Scientist: The target is a putative PIN family toxin component of a toxin-antitoxin system from Casimicrobium huifangae.

Target sequence: MSSALKRIVFDTSTLVGVLLYPRSAHAQAFRDAIARHQAVASTETMHELVEVLSRPKFDRYRAAADRAEFVRRYAGAVQMVAVIETVNDCRDSKDNKFLALALAAKASAIISSDDDLLVLNPYRDIKVMELAAFAAKSATER

Starting minibinder: MKKINENTTLEELADAMAILFLYIAAERAGIEFDDKNFKKSYKELEKELYEVLKLMAIVAKKQAKKKKKK

This is the structural model for those sequences.
Amino acid sequence: MSSALKRIVFDTSTLVGVLLYPRSAHAQAFRDAIARHQAVASTETMHELVEVLSRPKFDRYRAAADRAEFVRRYAGAVQMVAVIETVNDCRDSKDNKFLALALAAKASAIISSDDDLLVLNPYRDIKVMELAAFAAKSATER
Amino acid sequence: MKKINENTTLEELADAMAILFLYIAAERAGIEFDDKNFKKSYKELEKELYEVLKLMAIVAKKQAKKKKKK
């Protein structure tokens, strides 16, 4: 019952990697994860995703329309969670929003390749791991 | 654009966010729209985005409560 649908937090850089390399093993692992689990987001994490992906440096890699559609589809796939309490456990203060979201959503995992987040694993019983590691674990648990 | 509020669907809010994304990306790239009605600064667009995202969280919470009671 509680394992039927796990809630998963994706950091921004993981999502950027999916956008930029849609045919990669990274992107396939993301699509598998989001199909089998419930991705969650907050106002703050979605705001960061839009801020990052709307930067002009991405114009030469992906058209703005394609990036907008990516963000729209991700927003449609996530369960938005209201986050009231903040934390400051991450040494990079910009990453605390992912910890706060995970706590508010009662998430099973935070997916990140950021060492500042990875060093916190496990964060109050929440796994913090790279997407590839998460995908490998899910394959052995099928 | 249709007024957004707590009765707006999550799908409609996601669409509004995507439209705001396009305007924000164009503004940051220095691209002028051929639409004389587009007069918003980056700061105004960012404020609108934040309001859409806040409302998405509110609507999602209300829908989750309805499903649990039904």

All structures and effects here come from computation, with none measured by experiment.

What does A14Y/E27K/R28K/E46D do to the binder?

Colleague: In the starting design, A14 grazes target R72 and A75, R28 bonds to target E51 and S54, E46 hydrogen-bonds to target H47, and E27 has no lasting partner. Predicted binding is stronger, so this mutant becomes the template. Y14 lies against target R72, A75 and G76, and binder E11 gains a salt bridge to R72. K28 and D46 keep the old bonds, and K28 avoids the arginine's close approach to positively charged target R55. Better coverage and less repulsion may both contribute.

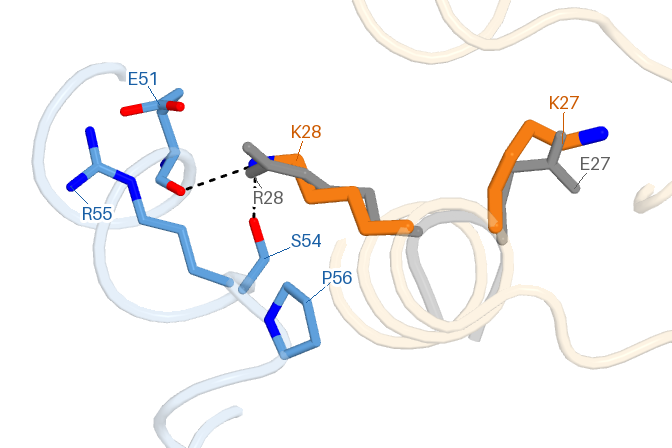
R28K and E27K near target E51, S54, R55 and P56, with old side chains gray, new ones orange and target residues blue. Dashes in these pictures mark polar contacts in a single prediction; some don't hold up in repeat predictions, and the text doesn't count them.

Scientist: What about E11D/Y14Q/F21E/A25N?

Colleague: E11 and Y14 meet target R72, A25 rests on target S54, and F21 sits among target V50, L53, S54, R67, A68 and V71. The modelled interaction gets much weaker, with no reliable placement of the binder. Putting a charge into the largely nonpolar site around F21 is a likely cost, though the changes are not separated.

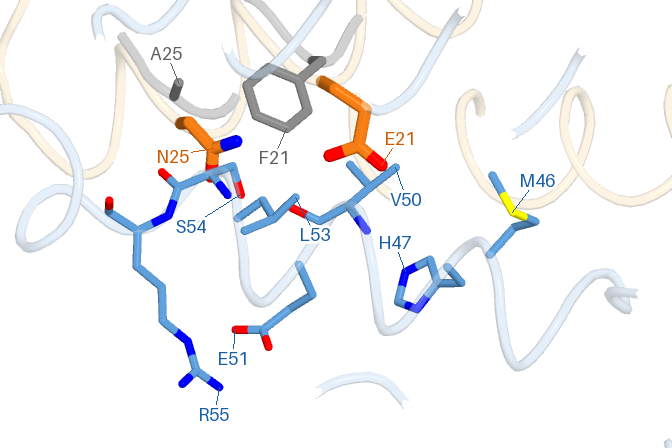
F21E and A25N overlaid on the template's pose, near target V50, L53 and S54.

Scientist: And E11L/A25N/K54P/K70R?

Colleague: E11 pairs with target R72 and A25 touches target S54. K54, in the binder's second helix, skims target T43, while K70 has no regular contact. This set is predicted to be very harmful, and the binding arrangement becomes uncertain. Leucine cannot form the salt bridge, and proline probably disrupts the helix by removing a backbone hydrogen-bond donor.

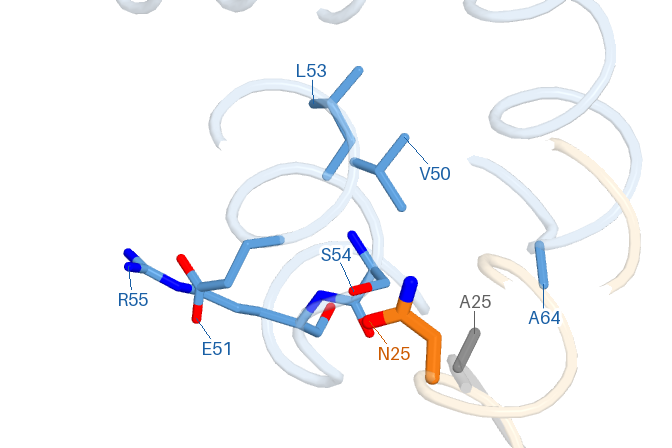
A25N superimposed on the template's pose, near target L53, S54 and A64.

Scientist: How does Y14E/K28R/Y50W/K70Q fare?

Colleague: Y14 covers target R72, A75 and G76, K28 bonds to target E51 and S54, Y50 leans on target T43 and H47, and K70 is free. Predicted binding is far weaker, without a trustworthy pose. The starting design accommodates R28, so I would sooner suspect the lost ring at 14 or the bulkier one at 50.

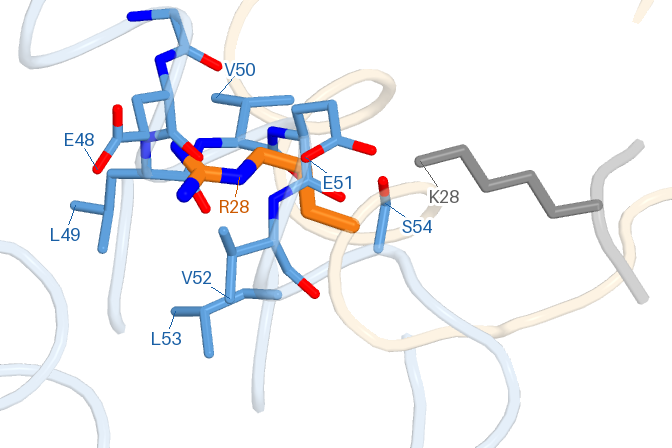
K28R laid onto the template's pose, near target V50, E51 and S54.

Scientist: What happens with A25Y/K28E/L49V/Y50L?

Colleague: A25 and K28 meet target S54, with K28 also bridging to E51. L49 touches target H47 and V50, and Y50 touches target T43 and H47. The modelled interaction weakens sharply, and no dependable complex emerges. Glutamate at 28 would face the negative charge of target E51, and tyrosine may be too large for the space at 25.

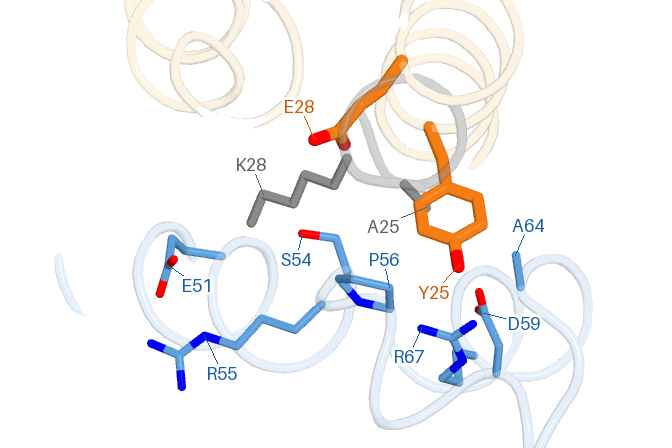
K28E and A25Y overlaid on the template's pose, near target E51, S54 and R55.

Scientist: What does Y14M/A18G/A29H/A57V give?

Colleague: Y14 and A18 lie against target R72, A29 brushes target P56 and D59, and A57 rests on target M80. Predicted binding is much weaker. H29 gains a hydrogen bond to target D59, and V57 reaches target V81 and A82. However, M14 loses target A75, G18 leaves R72, and binder L53 loses its backbone hydrogen bond to target T43. Those losses, perhaps with glycine loosening the first helix, seem to outweigh the gains.

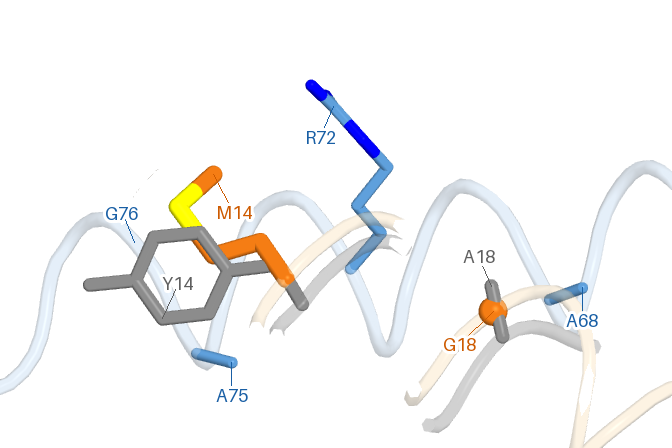
Y14M and A18G beside target A68, R72, A75 and G76.

Scientist: And Y14F/F21Y/A60P/K70R?

Colleague: Y14 covers the patch around target A75, and F21 fills the site between target V50 and V71. A60 just reaches target Q79 and M80, while K70 has no partner. The combination is predicted to be very harmful, leaving the binder's position unresolved. Proline may distort the second helix, or the added hydroxyl at 21 may suit its nonpolar surroundings poorly.

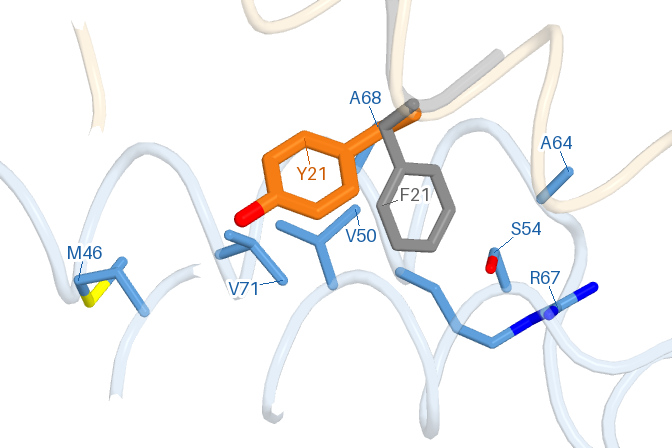
F21Y superimposed on the template's pose, near target V50, S54, A68 and V71.

Scientist: How about E11W/Y14M/D46H/K70Y?

Colleague: E11 and Y14 engage target R72, D46 hydrogen-bonds to target H47, and K70 makes no lasting contact. The modelled interaction gets far weaker. M14 keeps the tyrosine's neighbours, but W11 and Y70 find no partner and H46 only grazes H47. Losing the polar bonds of both acidic residues is a plausible reason.

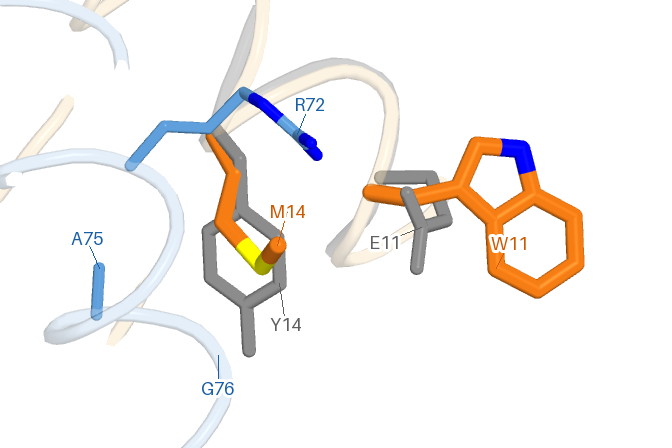
Y14M and E11W near target R72, A75 and G76.

Scientist: What comes of I4V/E32K/F33I/F38G?

Colleague: All four are binder loop residues with no persistent target contact. The set is predicted to be helpful, and it becomes the new template. The replacements also stay clear of the target, while binder M17 loses target V50 and R72, and K28 loses target P56. The contacts do not explain the gain, which might come from how the loops position the helices.

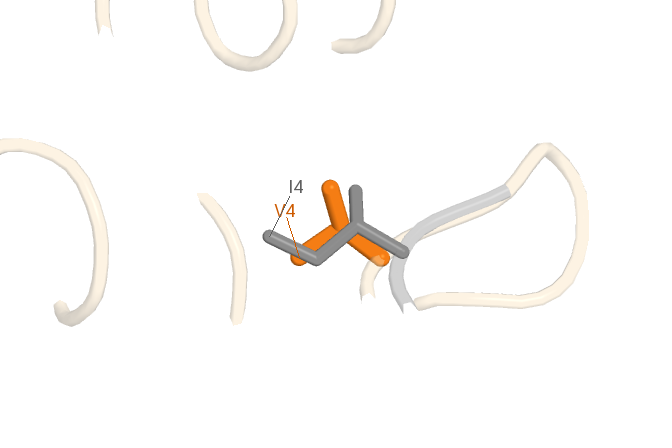
I4V, with no target residue close enough to be drawn.

Scientist: What about L22I/A57V/K61Q/Q63D?

Colleague: L22 sits against target A64 and A68, and A57 against target M80, while K61 and Q63 have no regular partners. These changes are predicted to be harmless, with no clear gain, so the template stays. I22 adds target A65 and V57 adds target V81 and A82, but binder Y50 loses a hydrogen bond that the current template makes to target E44. Modest nonpolar substitutions seem to fit at 22 and 57.

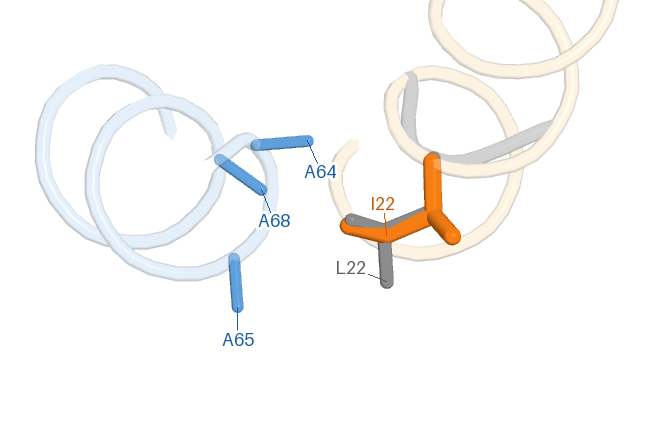
L22I beside target A64, A65 and A68.

Scientist: And D15E/A18E/F21P/Y50A?

Colleague: D15 forms a salt bridge with target R72, and A18 skims target A68 and R72. F21 occupies the site by target V50 and V71, and Y50 meets target T43, E44 and H47. Predicted binding is drastically weaker, with no credible pose. Both helices lose an aromatic contact, and proline probably bends the first as well.

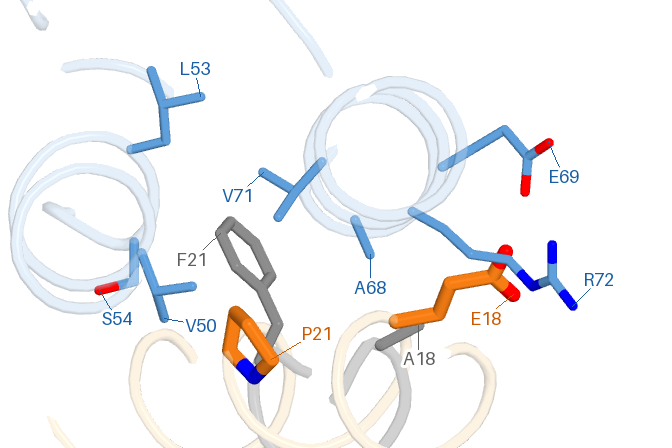
F21P and A18E laid onto the template's pose, near target V50, A68, V71 and R72.

Scientist: How does A18L/L53F/K54E/A57H do?

Colleague: A18 lightly touches target A68 and R72, and K54 lightly touches target T43. L53 nestles against target T43, M46 and H47, and A57 against target M80. The modelled interaction gets much weaker, and the docking is uncertain. Enlarging positions 18, 53 and 57 together may crowd the interface.

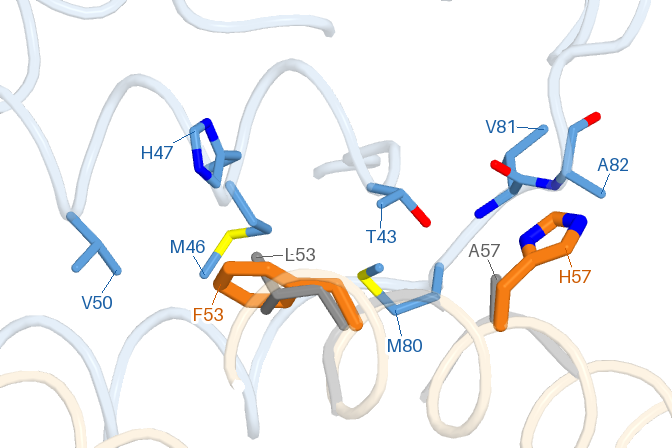
L53F and A57H overlaid on the template's pose, near target T43, M46, H47 and M80.

Scientist: What does K28E/L49M/M56Q/A60I do?

Colleague: K28 bonds to target E51 and S54, L49 touches target H47 and V50, M56 lies on target M80, and A60 brushes M80. This is predicted to be very harmful, and the binder finds no convincing placement. The charge reversal at 28 again suggests repulsion from E51, although glutamine at 56 also offers M80 a more polar neighbour.

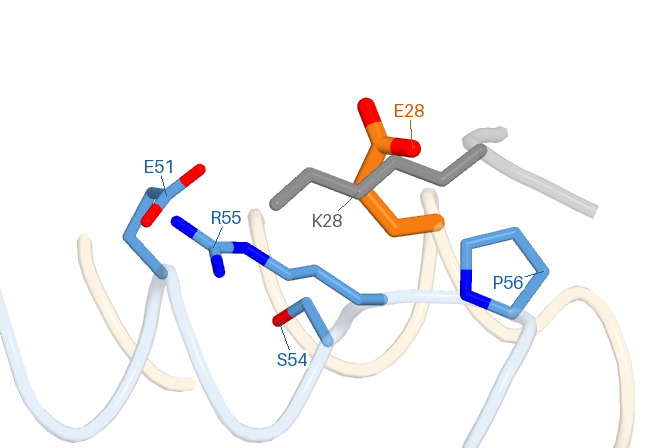
K28E superimposed on the template's pose, near target E51, S54, R55 and P56.

Scientist: And Y14K/D15L/Y42L/L53M?

Colleague: Y14 and D15 engage target R72, Y42 grazes target E51, and L53 contacts target T43, M46 and H47. Predicted binding is far weaker. K14 keeps target A75 and G76 but loses R72, and L15 and L42 have no lasting partners. M53 reaches target V50, but the backbone bond to T43 disappears. Removing an acid and adding a positive charge near R72 probably accounts for part of the loss.

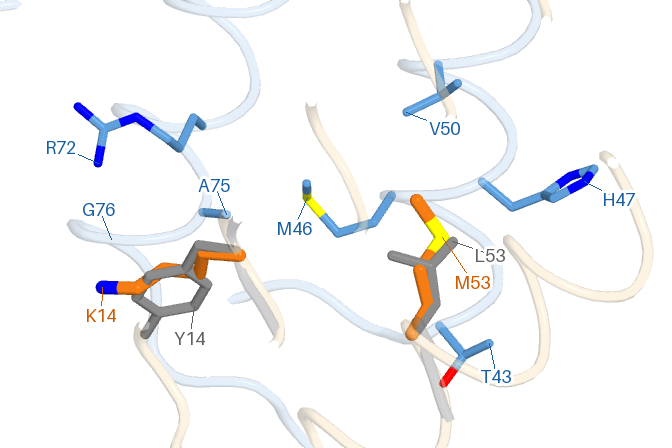
L53M and Y14K with target T43, M46, H47, V50, R72 and A75.

Scientist: What happens with Y14F/L49F/Y50F/K54E?

Colleague: Y14 covers target R72, A75 and G76, and L49 touches target H47 and V50. Y50 hydrogen-bonds to target E44, and K54 skims target T43. The modelled interaction weakens greatly. F14 keeps the same neighbours, but F49 loses H47, F50 lacks the hydroxyl for E44, and binder L53 loses its backbone bond to T43. That points to a poorer fit of the second helix.

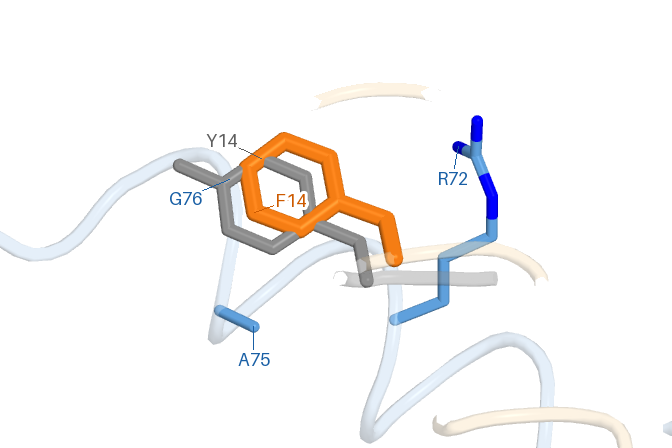
Y14F against target R72, A75 and G76.

Scientist: How about E11S/Y50H/L53F/A60L?

Colleague: E11 pairs with target R72, Y50 and L53 meet target T43 and H47, and A60 just reaches target M80. The set is predicted to be very harmful. F53 adds target V50 and L60 settles on M80, but S11 loses the salt bridge, H50 keeps only H47, and the backbone bond to T43 goes. Extra nonpolar contact apparently fails to replace these polar bonds.

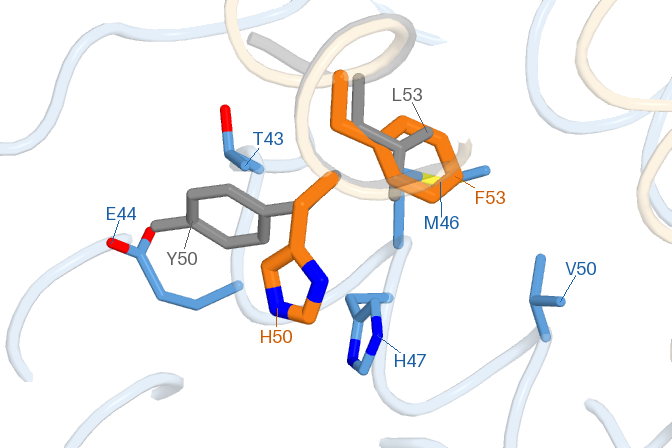
L53F and Y50H near target T43, E44, M46, H47 and V50.

Scientist: And K28N/A29R/A57F/A60I?

Colleague: K28 bonds to target E51 and S54, A29 brushes target P56 and D59, and A57 and A60 adjoin target M80. Predicted binding is much weaker. R29 gains a salt bridge to D59, but N28 holds only S54. F57 and I60 contact M80, while binder M56 loses it and the bonds to target T43 and E44 vanish. The larger residues may shift the second helix, adding to the loss of E51.

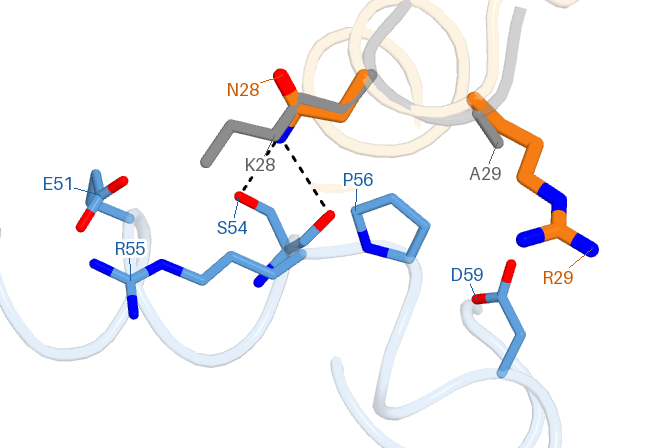
K28N and A29R beside target E51, S54, P56 and D59.

Scientist: What does F21L/L22V/D46E/A60I give?

Colleague: F21 fills the site by target V50 and V71, and L22 rests on target A64 and A68. D46 bonds to target H47, and A60 skims target Q79 and M80. The modelled interaction gets far weaker, with no reliable pose. The starting design accommodates E46, so underfilling at 21 and 22, or crowding at 60, seems more likely.

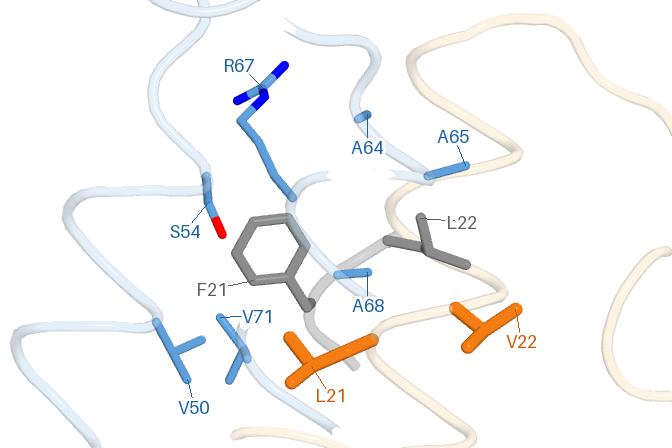
F21L and L22V laid onto the template's pose, near target V50, A64, A68 and V71.

Scientist: How does E11K/D15N/A25S/L49V fare?

Colleague: E11 and D15 both pair with target R72, A25 touches target S54, and L49 meets target H47 and V50. Predicted binding is much weaker. Both salt bridges disappear, binder Y14 loses R72, and S25 and V49 make only glancing contacts. The missing negative charge around R72 is a likely cause, perhaps compounded by the looser fit at 49.

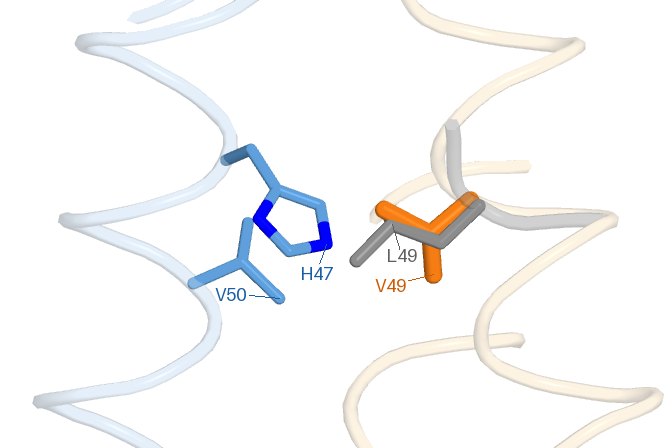
L49V beside target H47 and V50.

Scientist: Which design is best overall?

Colleague: The template carrying A14Y/E27K/R28K/E46D and I4V/E32K/F33I/F38G. Its predicted binding is stronger than the starting design's, and its interface is modelled with confidence.

Final minibinder: MKKVNENTTLEELYDAMAILFLYIAAKKAGIKIDDKNGKKSYKELDKELYEVLKLMAIVAKKQAKKKKKK

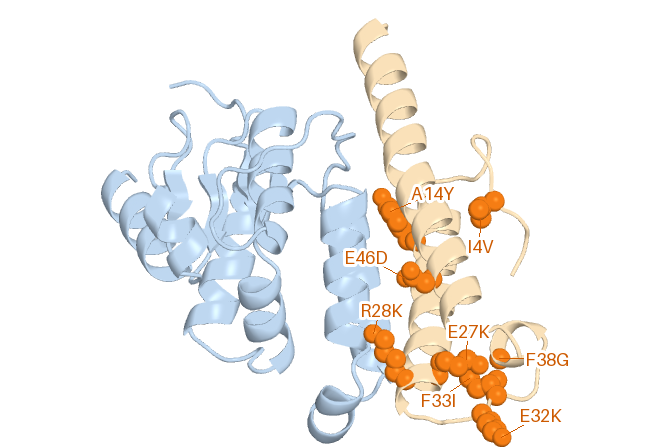
The final complex, with the target pale blue, the binder pale orange and side chains that differ from the start as orange spheres.

Scientist: What does this target want from a binder?

Colleague: Every mutant combines changes, so preferences at single positions are inferences. On the first helix, the predictions favor acids at 11 and 15 for target R72, tyrosine at 14 over target A75 and G76, and phenylalanine at 21 in the largely nonpolar site by target V50 and V71. They also favor small residues at 18 and 25, leucine or isoleucine at 22, and lysine at 28 for target E51 and S54.

On the second helix, they favor an acid at 46 for target H47, leucine at 49 and 53, and tyrosine at 50 around target T43, E44 and H47. Methionine at 56 and alanine or valine at 57 suit target M80.

They argue against helix prolines, like charges facing target R72 or E51, replacing F21, enlarging several interface residues at once, and trading established polar bonds for extra contacts at the edges.